Scientist: Most of the surface this binder covers is helical, with a strand and a short loop at one edge. It belongs to a DivIVA domain-containing protein from Catellatospora. Here is the target: MSPDFTVVLRGFDREEVDSLLAEFAEGRLSAEELTRVDLTVVLRGYDRVQVLEHLALLAATATAEPLAASRQQSFATVPFFAKGYDRAQVDALVARVAPVLAGGGGITADELERAAVDLARGGYDREQVDGWRAAVVRELRGRG
The binder is a 79-residue minibinder, mainly two helices, and it starts as: SEEEEEESSEDAKLAILRKLAARLLPIIAALARVYRKLDEIDEDGDEDDEEEREELEEREEELRKEFRRILREIVKLPQ

The two are predicted to dock like this:
């Protein structure tokens, strides 16, 4: 979980950075609170550029996930007496894809193509989900 | 359909997110240059550049304020 920051002569306090990242990873700190943290510069602290780069990545990733999840929206469901793809599993898969489309890290095209989704009564229309998956796989592979 | 324009609105926010994140790159590069110059002054152990140090520290503060400002714009997008 912790990145390997370089220790330099003047850098951000290592305990402050470690605590900040741990609280964020554990969900006790919002992305907005992350933007307001004022880190102390000390002798033998973490490289300030590396820390700022990581904070930018965290903020962008945390912001992208809800926006991309709301984009997926329109899979039709099948009637309760028919089986489609499990809605929760599809929703989770869409959420995993969202940060990658926004430029962050996450699921690869190969992982998405191979992802297993169970069938469930009243689930999402299989053809629509398969179409979405294929389109996203093509997009991720085209980013080369 | 007009009812599905909400999807287009969220795509627009993702595009804005990408542009804001890209604006952070030159700020980070400028900060790296400022820090490198400050480190060089410290390594020389020469105090003849006190005015330059003050200018670099002022530059750093401006860059960090802009960095935080852009970061706040990013995190407000879903709202």
């Amino acid at each position: 979980m912790s990145p390997d920051f370089t220790v330099v002569l003047r850098g951000f306090d290592r305990e402050e950075v470690d605590s900040l990242l741990a609280e964020f990873a554990e969900g006790r700190l919002s992305a907005e609170e992350l933007t307001r943290v004022d880190l102390t510069v000390v002798l033998r602290g973490y490289d300030r550029v590396q820390v700022l780069e990581h904070l930018a990545l965290l903020a962008a990733t945390a912001t992208a996930e809800p926006l991309a999840a709301s984009r997926q929206q329109s899979f039709a469901t099948v009637p309760f007496f028919a089986k489609g793809y499990d809605r929760a599993q599809v929703d989770a898969l869409v959420a995993r894809v969202a940060p990658v489309l926004a430029g962050g890290g996450g699921i690869t095209a190969d992982e998405l193509e191979r992802a297993a989704v169970d069938l469930a009564r009243g689930g999402y229309d299989r053809e629509q989900v398969d179409g979405w998956r294929a389109a996203v796989v093509r997009e991720l592979r085209g980013r080369g | 359909s007009e009812e599905e324009e909400e999807e287009s609105s969220e795509d627009a926010k993702l595009a804005i997110l990408r542009k804001l994140a890209a604006r952070l790159l030159p700020i980070i590069a400028a900060l790296a240059r400022v820090y490198r110059k400050l480190d060089e002054i410290d390594e020389d152990g020469d105090e003849d550049d006190e005015e330059e140090r003050e200018e670099l520290e002022e530059r750093e503060e401006e860059l960090r304020k802009e960095f935080r400002r852009i970061l706040r714009e990013i995190v407000k997008l879903p709202q």
What does it meet there?

Colleague: The middle of the target's surface is greasy and finely textured: L52, L55, A56, A59, A60, T63, A64 and L67. Charge gathers around it, with the target's R10 and R48 towards one end, R71 at the other, and E32 and D38 alongside. The binder's L17, F67, L71 and I74 cover the middle, while its D11, D42, E60 and R64 form salt bridges around it. Keep in mind that every structure and every ranking we discuss is the output of a structure prediction model, not a laboratory measurement.

Scientist: Take R18T/E60S first. R18 is on the binder's first helix and E60 on its second.

Colleague: That mutant is predicted to bind more weakly, so the template stays as it is. In the template, R18 hydrogen-bonds to the backbone of the target's L101, though it also sits near the like-charged R143, and E60 forms a salt bridge with the target's R48. The mutant's pose is too uncertain to read new contacts from. Serine has no charge to offer R48, which may contribute, but the two mutations aren't separated.

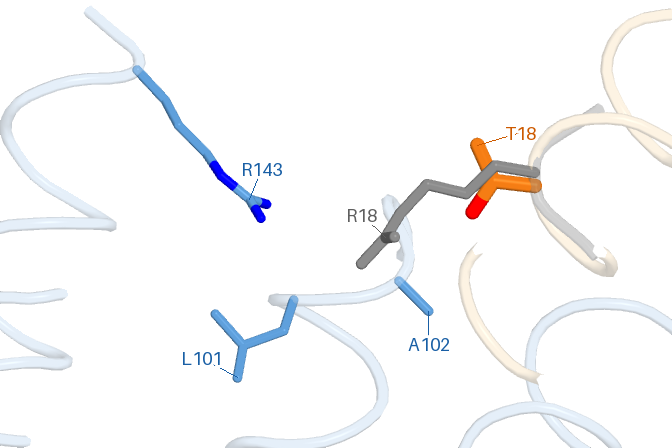
R18T, with the mutant laid onto the template's pose: old side chain gray, new one orange, and the target's L101, A102 and R143 blue. Dashes in these pictures mark polar contacts in a single prediction; the text follows the consensus of the predictions, so the two can differ.

Scientist: Next, L71M, on the second helix, facing the target's T35 and A56.

Colleague: Tighter predicted binding here, and M71 joins the template. Leucine touches T35 and A56; methionine keeps both and adds the target's L55 and A59. Its longer, still nonpolar side chain probably lets it cover more of this greasy patch.

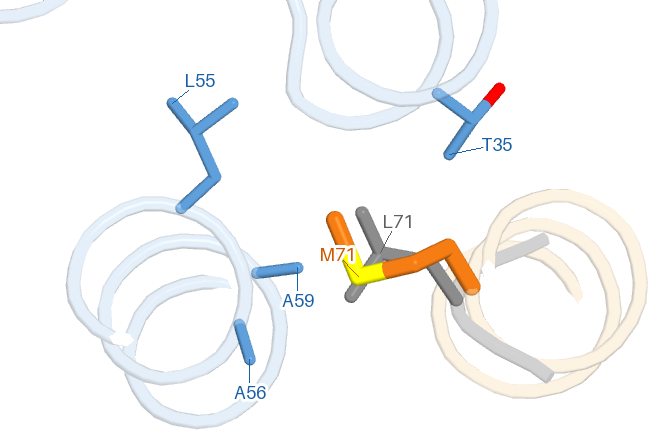
L71M beside the target's T35, L55, A56 and A59.

Scientist: What about Y35L, near the end of the first helix?

Colleague: The prediction is weaker binding, and Y35 is kept. The tyrosine lies against the target's R48 and V49, whereas the leucine reaches only R48. Leucine is smaller and has no aromatic ring, so it likely covers less here.

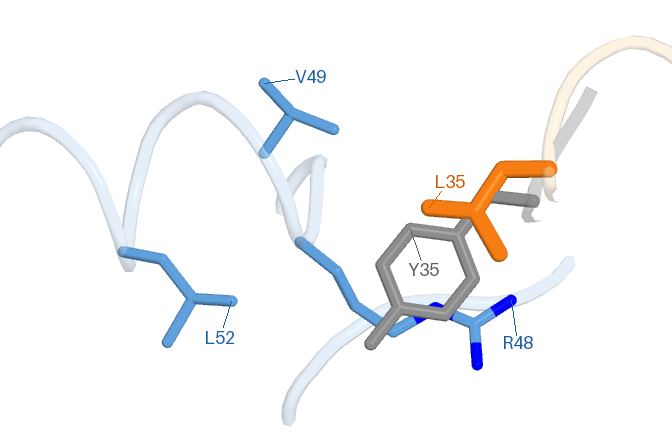
Y35L beside the target's R48, V49 and L52.

Scientist: Then L17F, in the middle of the first helix.

Colleague: This mutant is predicted to bind much more weakly, and the template doesn't change. L17 nestles against the target's A60, T63 and A64, all small residues. No trustworthy pose comes out for F17, so its contacts are unknown. Phenylalanine may simply be too bulky for this spot.

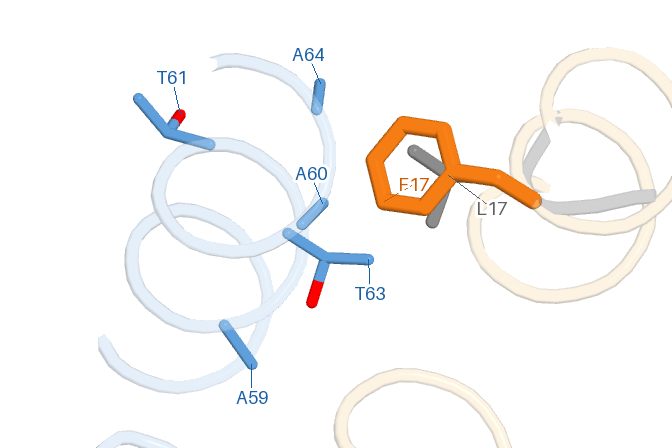
L17F, with the mutant laid onto the template's pose, beside the target's A59, A60, T61, T63 and A64.

Scientist: Now a triple mutant, L24V/I74L/L77E, with one mutation on the first helix and two on the second.

Colleague: Binding is predicted to be much weaker, so none of the three is carried forward. In the template, L24 touches the target's A56, I74 rests on T63, and L77 only grazes T63. The mutant's pose can't be trusted. A charged glutamate beside a largely nonpolar surface is one plausible problem, but nothing here isolates it from the other two mutations.

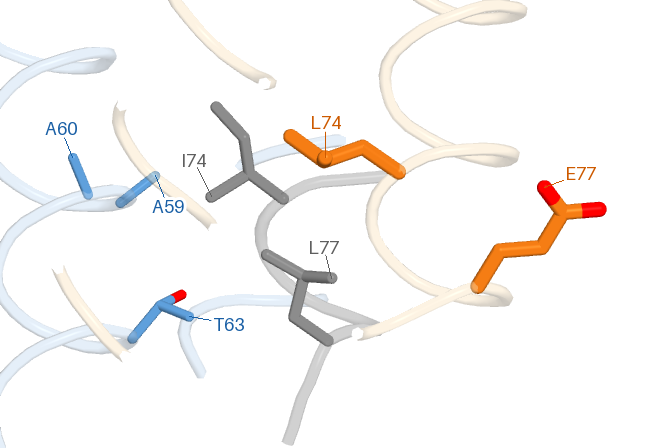
I74L and L77E, with the mutant laid onto the template's pose, beside the target's A59, A60 and T63.

Scientist: And I74N on its own?

Colleague: Much weaker again, by prediction, and I74 stays. This time a single mutation accounts for the whole drop. Isoleucine gives the target's T63 a greasy partner; asparagine is polar, and probably pays a cost for being buried there. Once more the pose is too unsure to show where the new side chain goes.

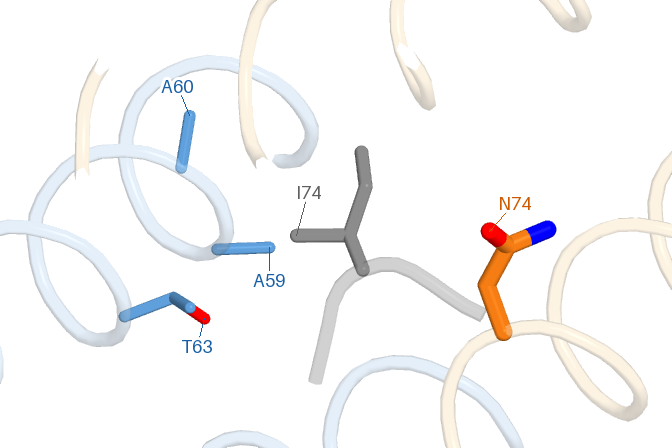
I74N, with the mutant laid onto the template's pose, beside the target's A59, A60 and T63.

Scientist: E10V/P78A pairs the start of the first helix with the end of the second.

Colleague: Predicted to bind more tightly, so V10 and A78 both enter the template. E10 only skims the target's L67, S70 and R71, while V10 sits firmly against L67 and R71. A78 holds on to T63 but gives up the contact P78 had with L67. Nearby, the binder's Q79 gains a hydrogen bond to the target's E32. A nonpolar valine suits L67 better than a glutamate does, which may be part of the gain, though the share due to P78A is unknown.

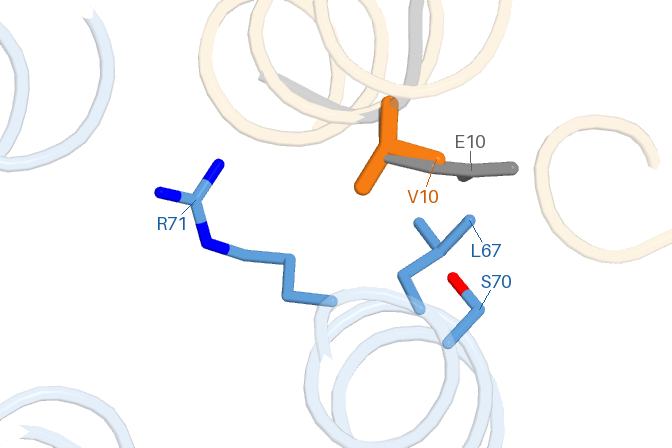
E10V, with the old binder laid onto the new pose, beside the target's L67, S70 and R71.

Scientist: How does D11E/R64M do? In the template, D11 pairs with the target's R71, and R64 with its D38.

Colleague: It is predicted to bind more tightly, and both mutations are kept. E11 preserves the salt bridge with R71. R64 gives up its salt bridge with D38 and its contact with the target's F12, and M64 settles against L52 instead. Swapping a charge for a nonpolar side chain beside a leucine is a reasonable explanation, but the two mutations were only tried together.

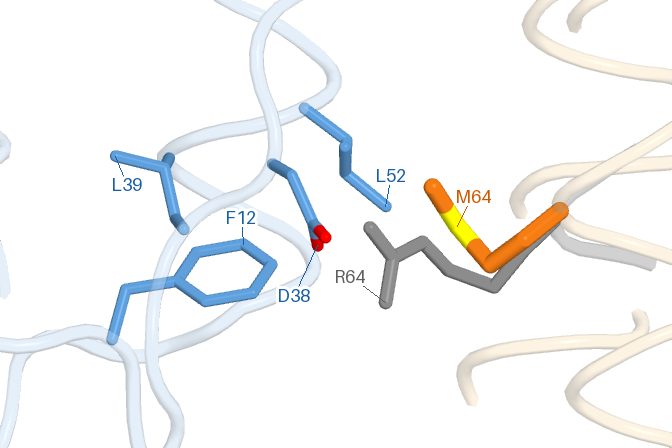
R64M beside the target's F12, D38, L39 and L52.

Scientist: Next is A21Q/L25M/E60D. Do those residues touch the target at all?

Colleague: In the current template, none of the three has a lasting contact, yet the mutant is predicted to bind more tightly and becomes the new template. Q21 now rests on the target's A60, M25 still touches nothing, and D60 comes just within reach of R48. The binder's I74 also picks up the target's A59. Glutamine is longer than alanine, which probably explains its new contact; how much each mutation adds remains open.

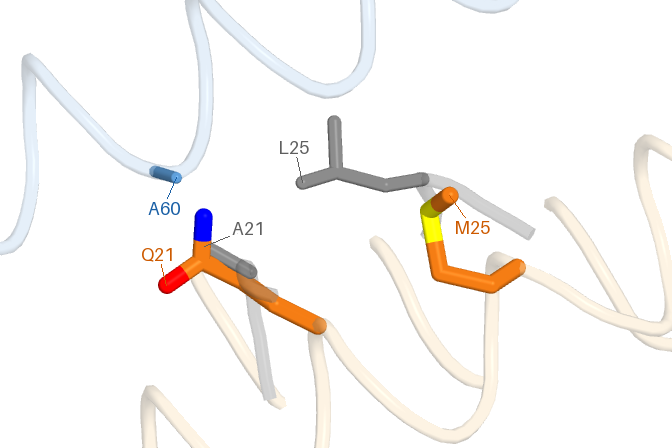
A21Q and L25M beside the target's A60.

Scientist: L17F/Y35L combines two mutations we've met separately.

Colleague: Together they are predicted to bind much more weakly, and the template holds. F17 does find the target's A60, T63 and A64 in this pose, so missing contact at that position isn't the explanation; crowding by the larger ring still could be. L35 keeps R48 but loses V49. Elsewhere, D60 gains a salt bridge with R48, while V10 loses L67 and I74 loses A59.

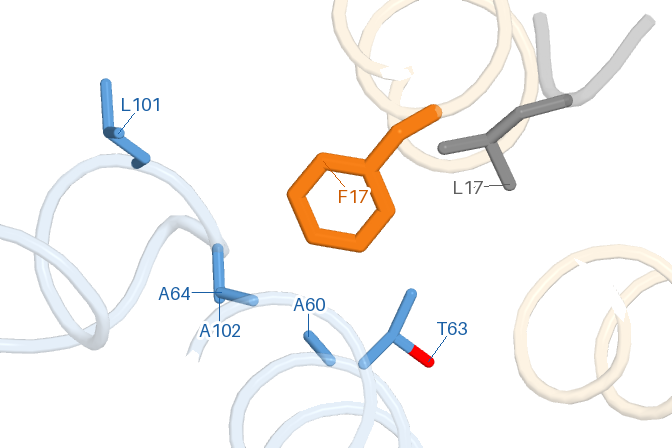
L17F beside the target's A60, T63, A64, L101 and A102.

Scientist: And I28N/Y35K/D42Y, all on the first helix?

Colleague: Again much weaker in the prediction, so all three are dropped. I28 touches the target's E53, but N28 touches V49. Y35 gives way to a lysine that only brushes V8 and R10, and D42's salt bridge with R10 becomes a simple contact from Y42. Removing a negative charge and adding a positive one near R10 probably hurts, though the three aren't separated. New bonds from D60 to R48 and from R68 to the backbone of V37 don't make up for it, and F67 and I74 lose A56 and A59.

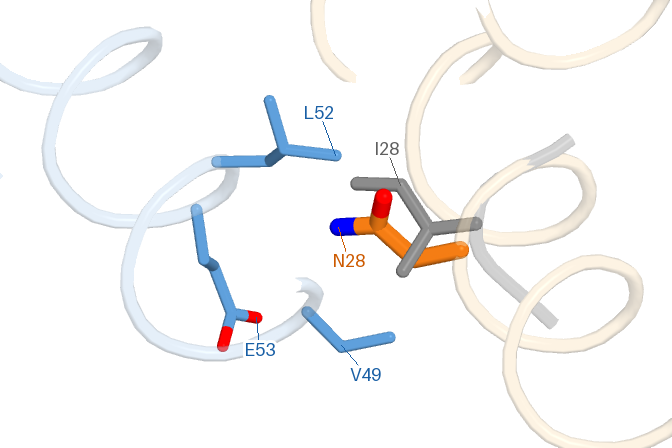
I28N, with the old binder laid onto the new pose, beside the target's V49, L52 and E53.

Scientist: What happens with A32P/F67L, one mutation on each helix?

Colleague: The mutant is predicted to bind more weakly, and the template is unchanged. P32 makes a fuller contact with the target's V49 than A32 did. F67 covers L52 and A56, but L67 covers only L52. M71 and I74 both lose A59, although R68 gains a hydrogen bond to the backbone of V37. Either the smaller side chain at 67 or the proline, a residue that tends to disturb helices, could be responsible.

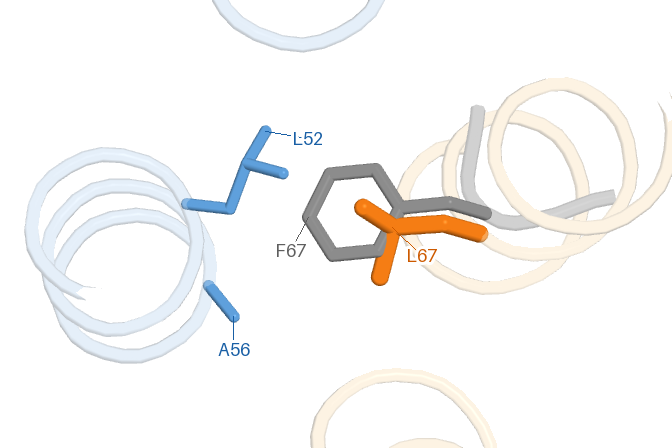
F67L beside the target's L52 and A56.

Scientist: Now L14I/Y35L. L14 faces the target's A64 and L67.

Colleague: Weaker binding is predicted, and neither mutation is adopted. I14 merely grazes L67, and L35 meets R10 and R48 but not V49. There are gains, with I28 reaching V49 and L52 and D39 pairing with R10, while F67 loses A56. Losing the aromatic ring at 35 fits the result, but this mutant alone can't say which mutation matters.

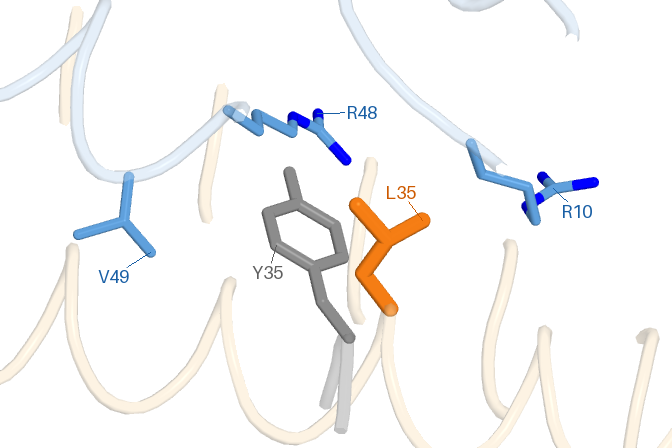
Y35L beside the target's R10, R48 and V49.

Scientist: Then what does L14I do alone?

Colleague: Predicted binding is about the same, and the template keeps L14. I14 stays on the target's L67, trading A64 for R71. Leucine and isoleucine are equally greasy and equal in size, which probably explains the tie. It also suggests that Y35L accounts for most of the loss in the previous mutant.

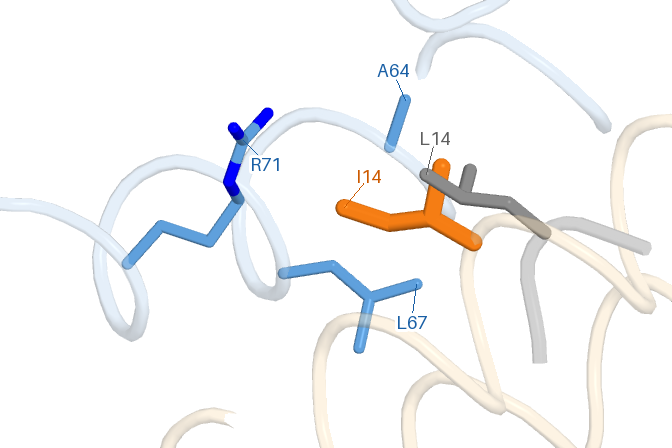
L14I beside the target's A64, L67 and R71.

Scientist: E43A, at the far end of the first helix?

Colleague: No real change is predicted, and E43 remains. Neither side chain touches the target, so there is little at the interface to alter.

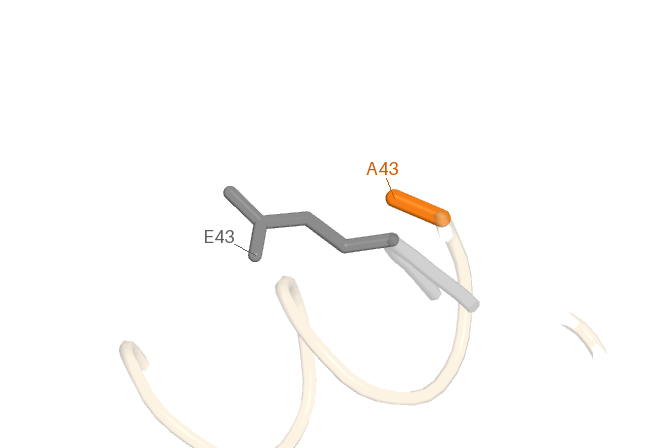
E43A, with no target residue close enough to be drawn.

Scientist: E11S/A78F changes the partner of the target's R71 and the small residue beside its T63.

Colleague: This one is predicted to bind more weakly and is set aside. S11 loses the salt bridge with R71 and just brushes E139. F78 still meets only T63, so its extra bulk earns no new contact and may be a poor fit. Q21 gains a hydrogen bond to the backbone of the target's A102, but L17 loses A64 and Q79 loses E32. The two mutations remain entangled.

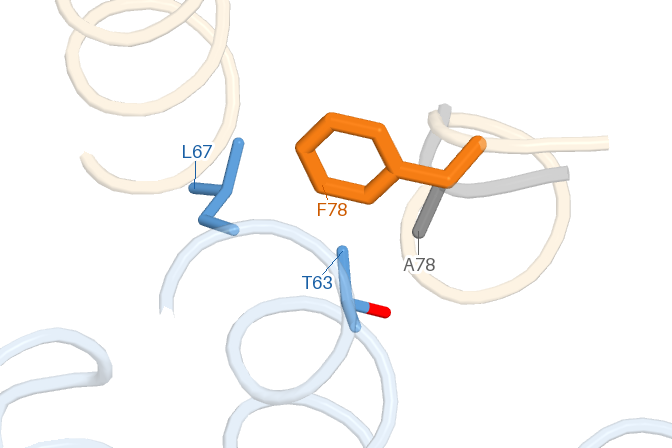
A78F beside the target's T63 and L67.

Scientist: How about L14I/I70T?

Colleague: It is predicted to bind about as tightly as the template, which stays put. I14 again sits on the target's L67 and R71 in place of A64 and L67. Position 70 touches nothing on the target with either residue, so a polar threonine probably costs little there.

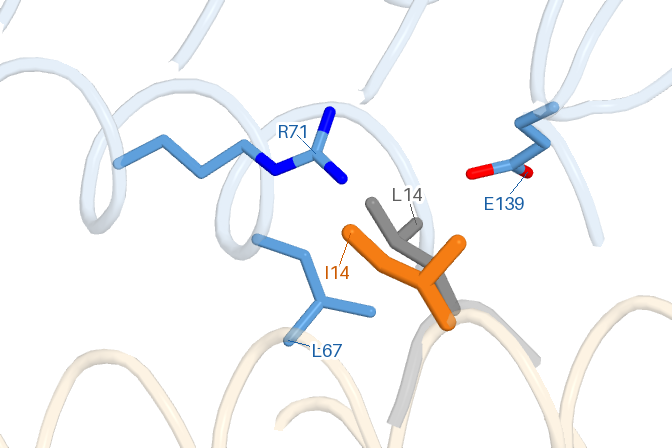
L14I, with the old binder laid onto the new pose, beside the target's L67, R71 and E139.

Scientist: E2D, right at the start of the binder?

Colleague: Predicted binding is level with the template, so E2 stays. Both residues are acidic, and neither reaches the target.

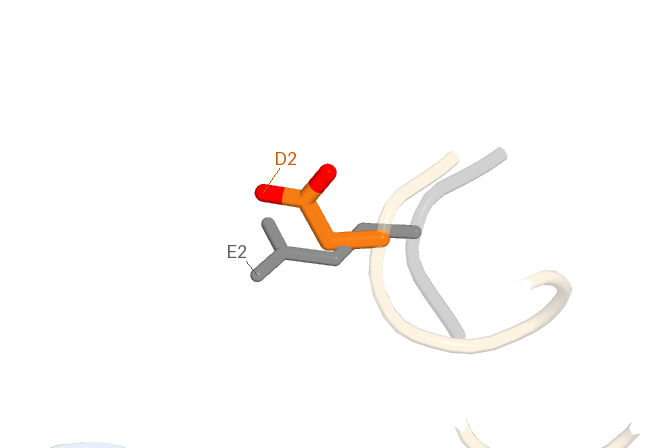
E2D, with the old binder laid onto the new pose and no target residue close enough to be drawn.

Scientist: And E11H/A78G?

Colleague: About the same by prediction, with no change to the template. H11 only skims the target's R71 and E139, so the salt bridge is gone, and G78 lightly touches T63 and P66. Q79 loses E32, while Q21 gains the backbone of A102. Losing that salt bridge seems affordable here, unless one mutation hides the cost of the other.

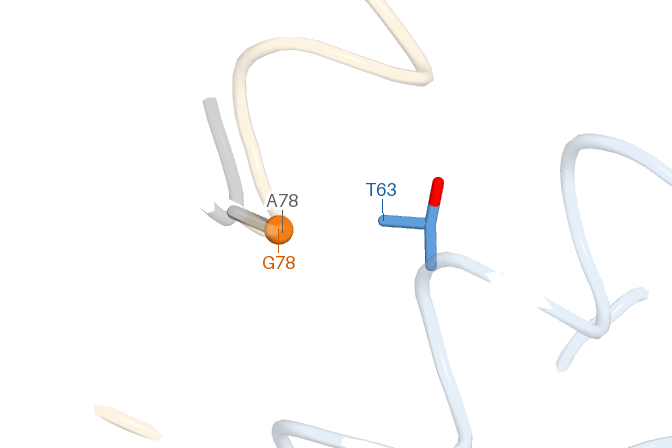
A78G beside the target's T63.

Scientist: So which design finishes as the best?

Colleague: The template set by A21Q/L25M/E60D. It also carries L71M, E10V/P78A and D11E/R64M, and is predicted to bind much more tightly than the starting design. Whether it binds in reality is unknown. Its sequence: SEEEEEESSVEAKLAILRKLQARLMPIIAALARVYRKLDEIDEDGDEDDEEEREELEERDEELMKEFRRIMREIVKLAQ

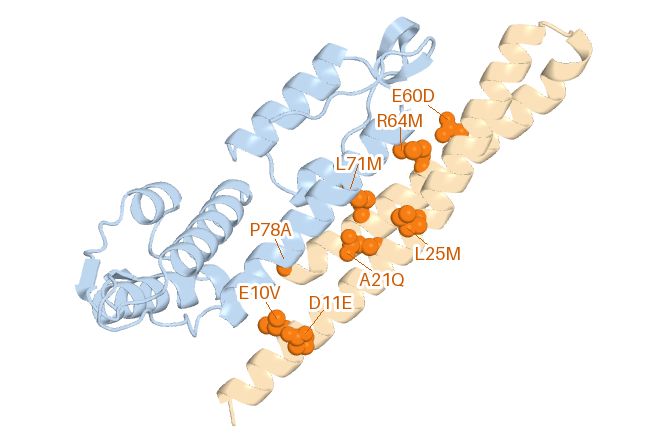
The whole final complex, target pale blue and binder pale orange, with the side chains that differ from the start as orange spheres.

Scientist: What does this target want from a binder, then?

Colleague: Above all, the predictions favor nonpolar side chains of the right size along its greasy middle. Position 17 wants leucine against the target's A60 and A64, since phenylalanine is much weaker both alone and in a pair. Position 74 wants isoleucine, and polar asparagine there is costly. Position 71 prefers methionine to leucine, and position 14 accepts leucine or isoleucine. Valine at 10, methionine at 64 and phenylalanine at 67 look favorable too, but each was tested only alongside another mutation.

At the charged end, position 35 wants tyrosine over the target's R48 and V49; leucine is weaker there alone, and every combination that replaces the tyrosine is weaker too. An acid at 42 suits R10, and one at 60 may suit R48, though neither was tested alone. The acid at 11 pairs with R71 but may be replaceable. Position 78 seems to favor something small. Positions 2 and 43 lie off the interface and tolerate the changes tried, as 70 appears to. What to avoid is polarity in the greasy middle, excess bulk at 17, and the loss of the ring at 35.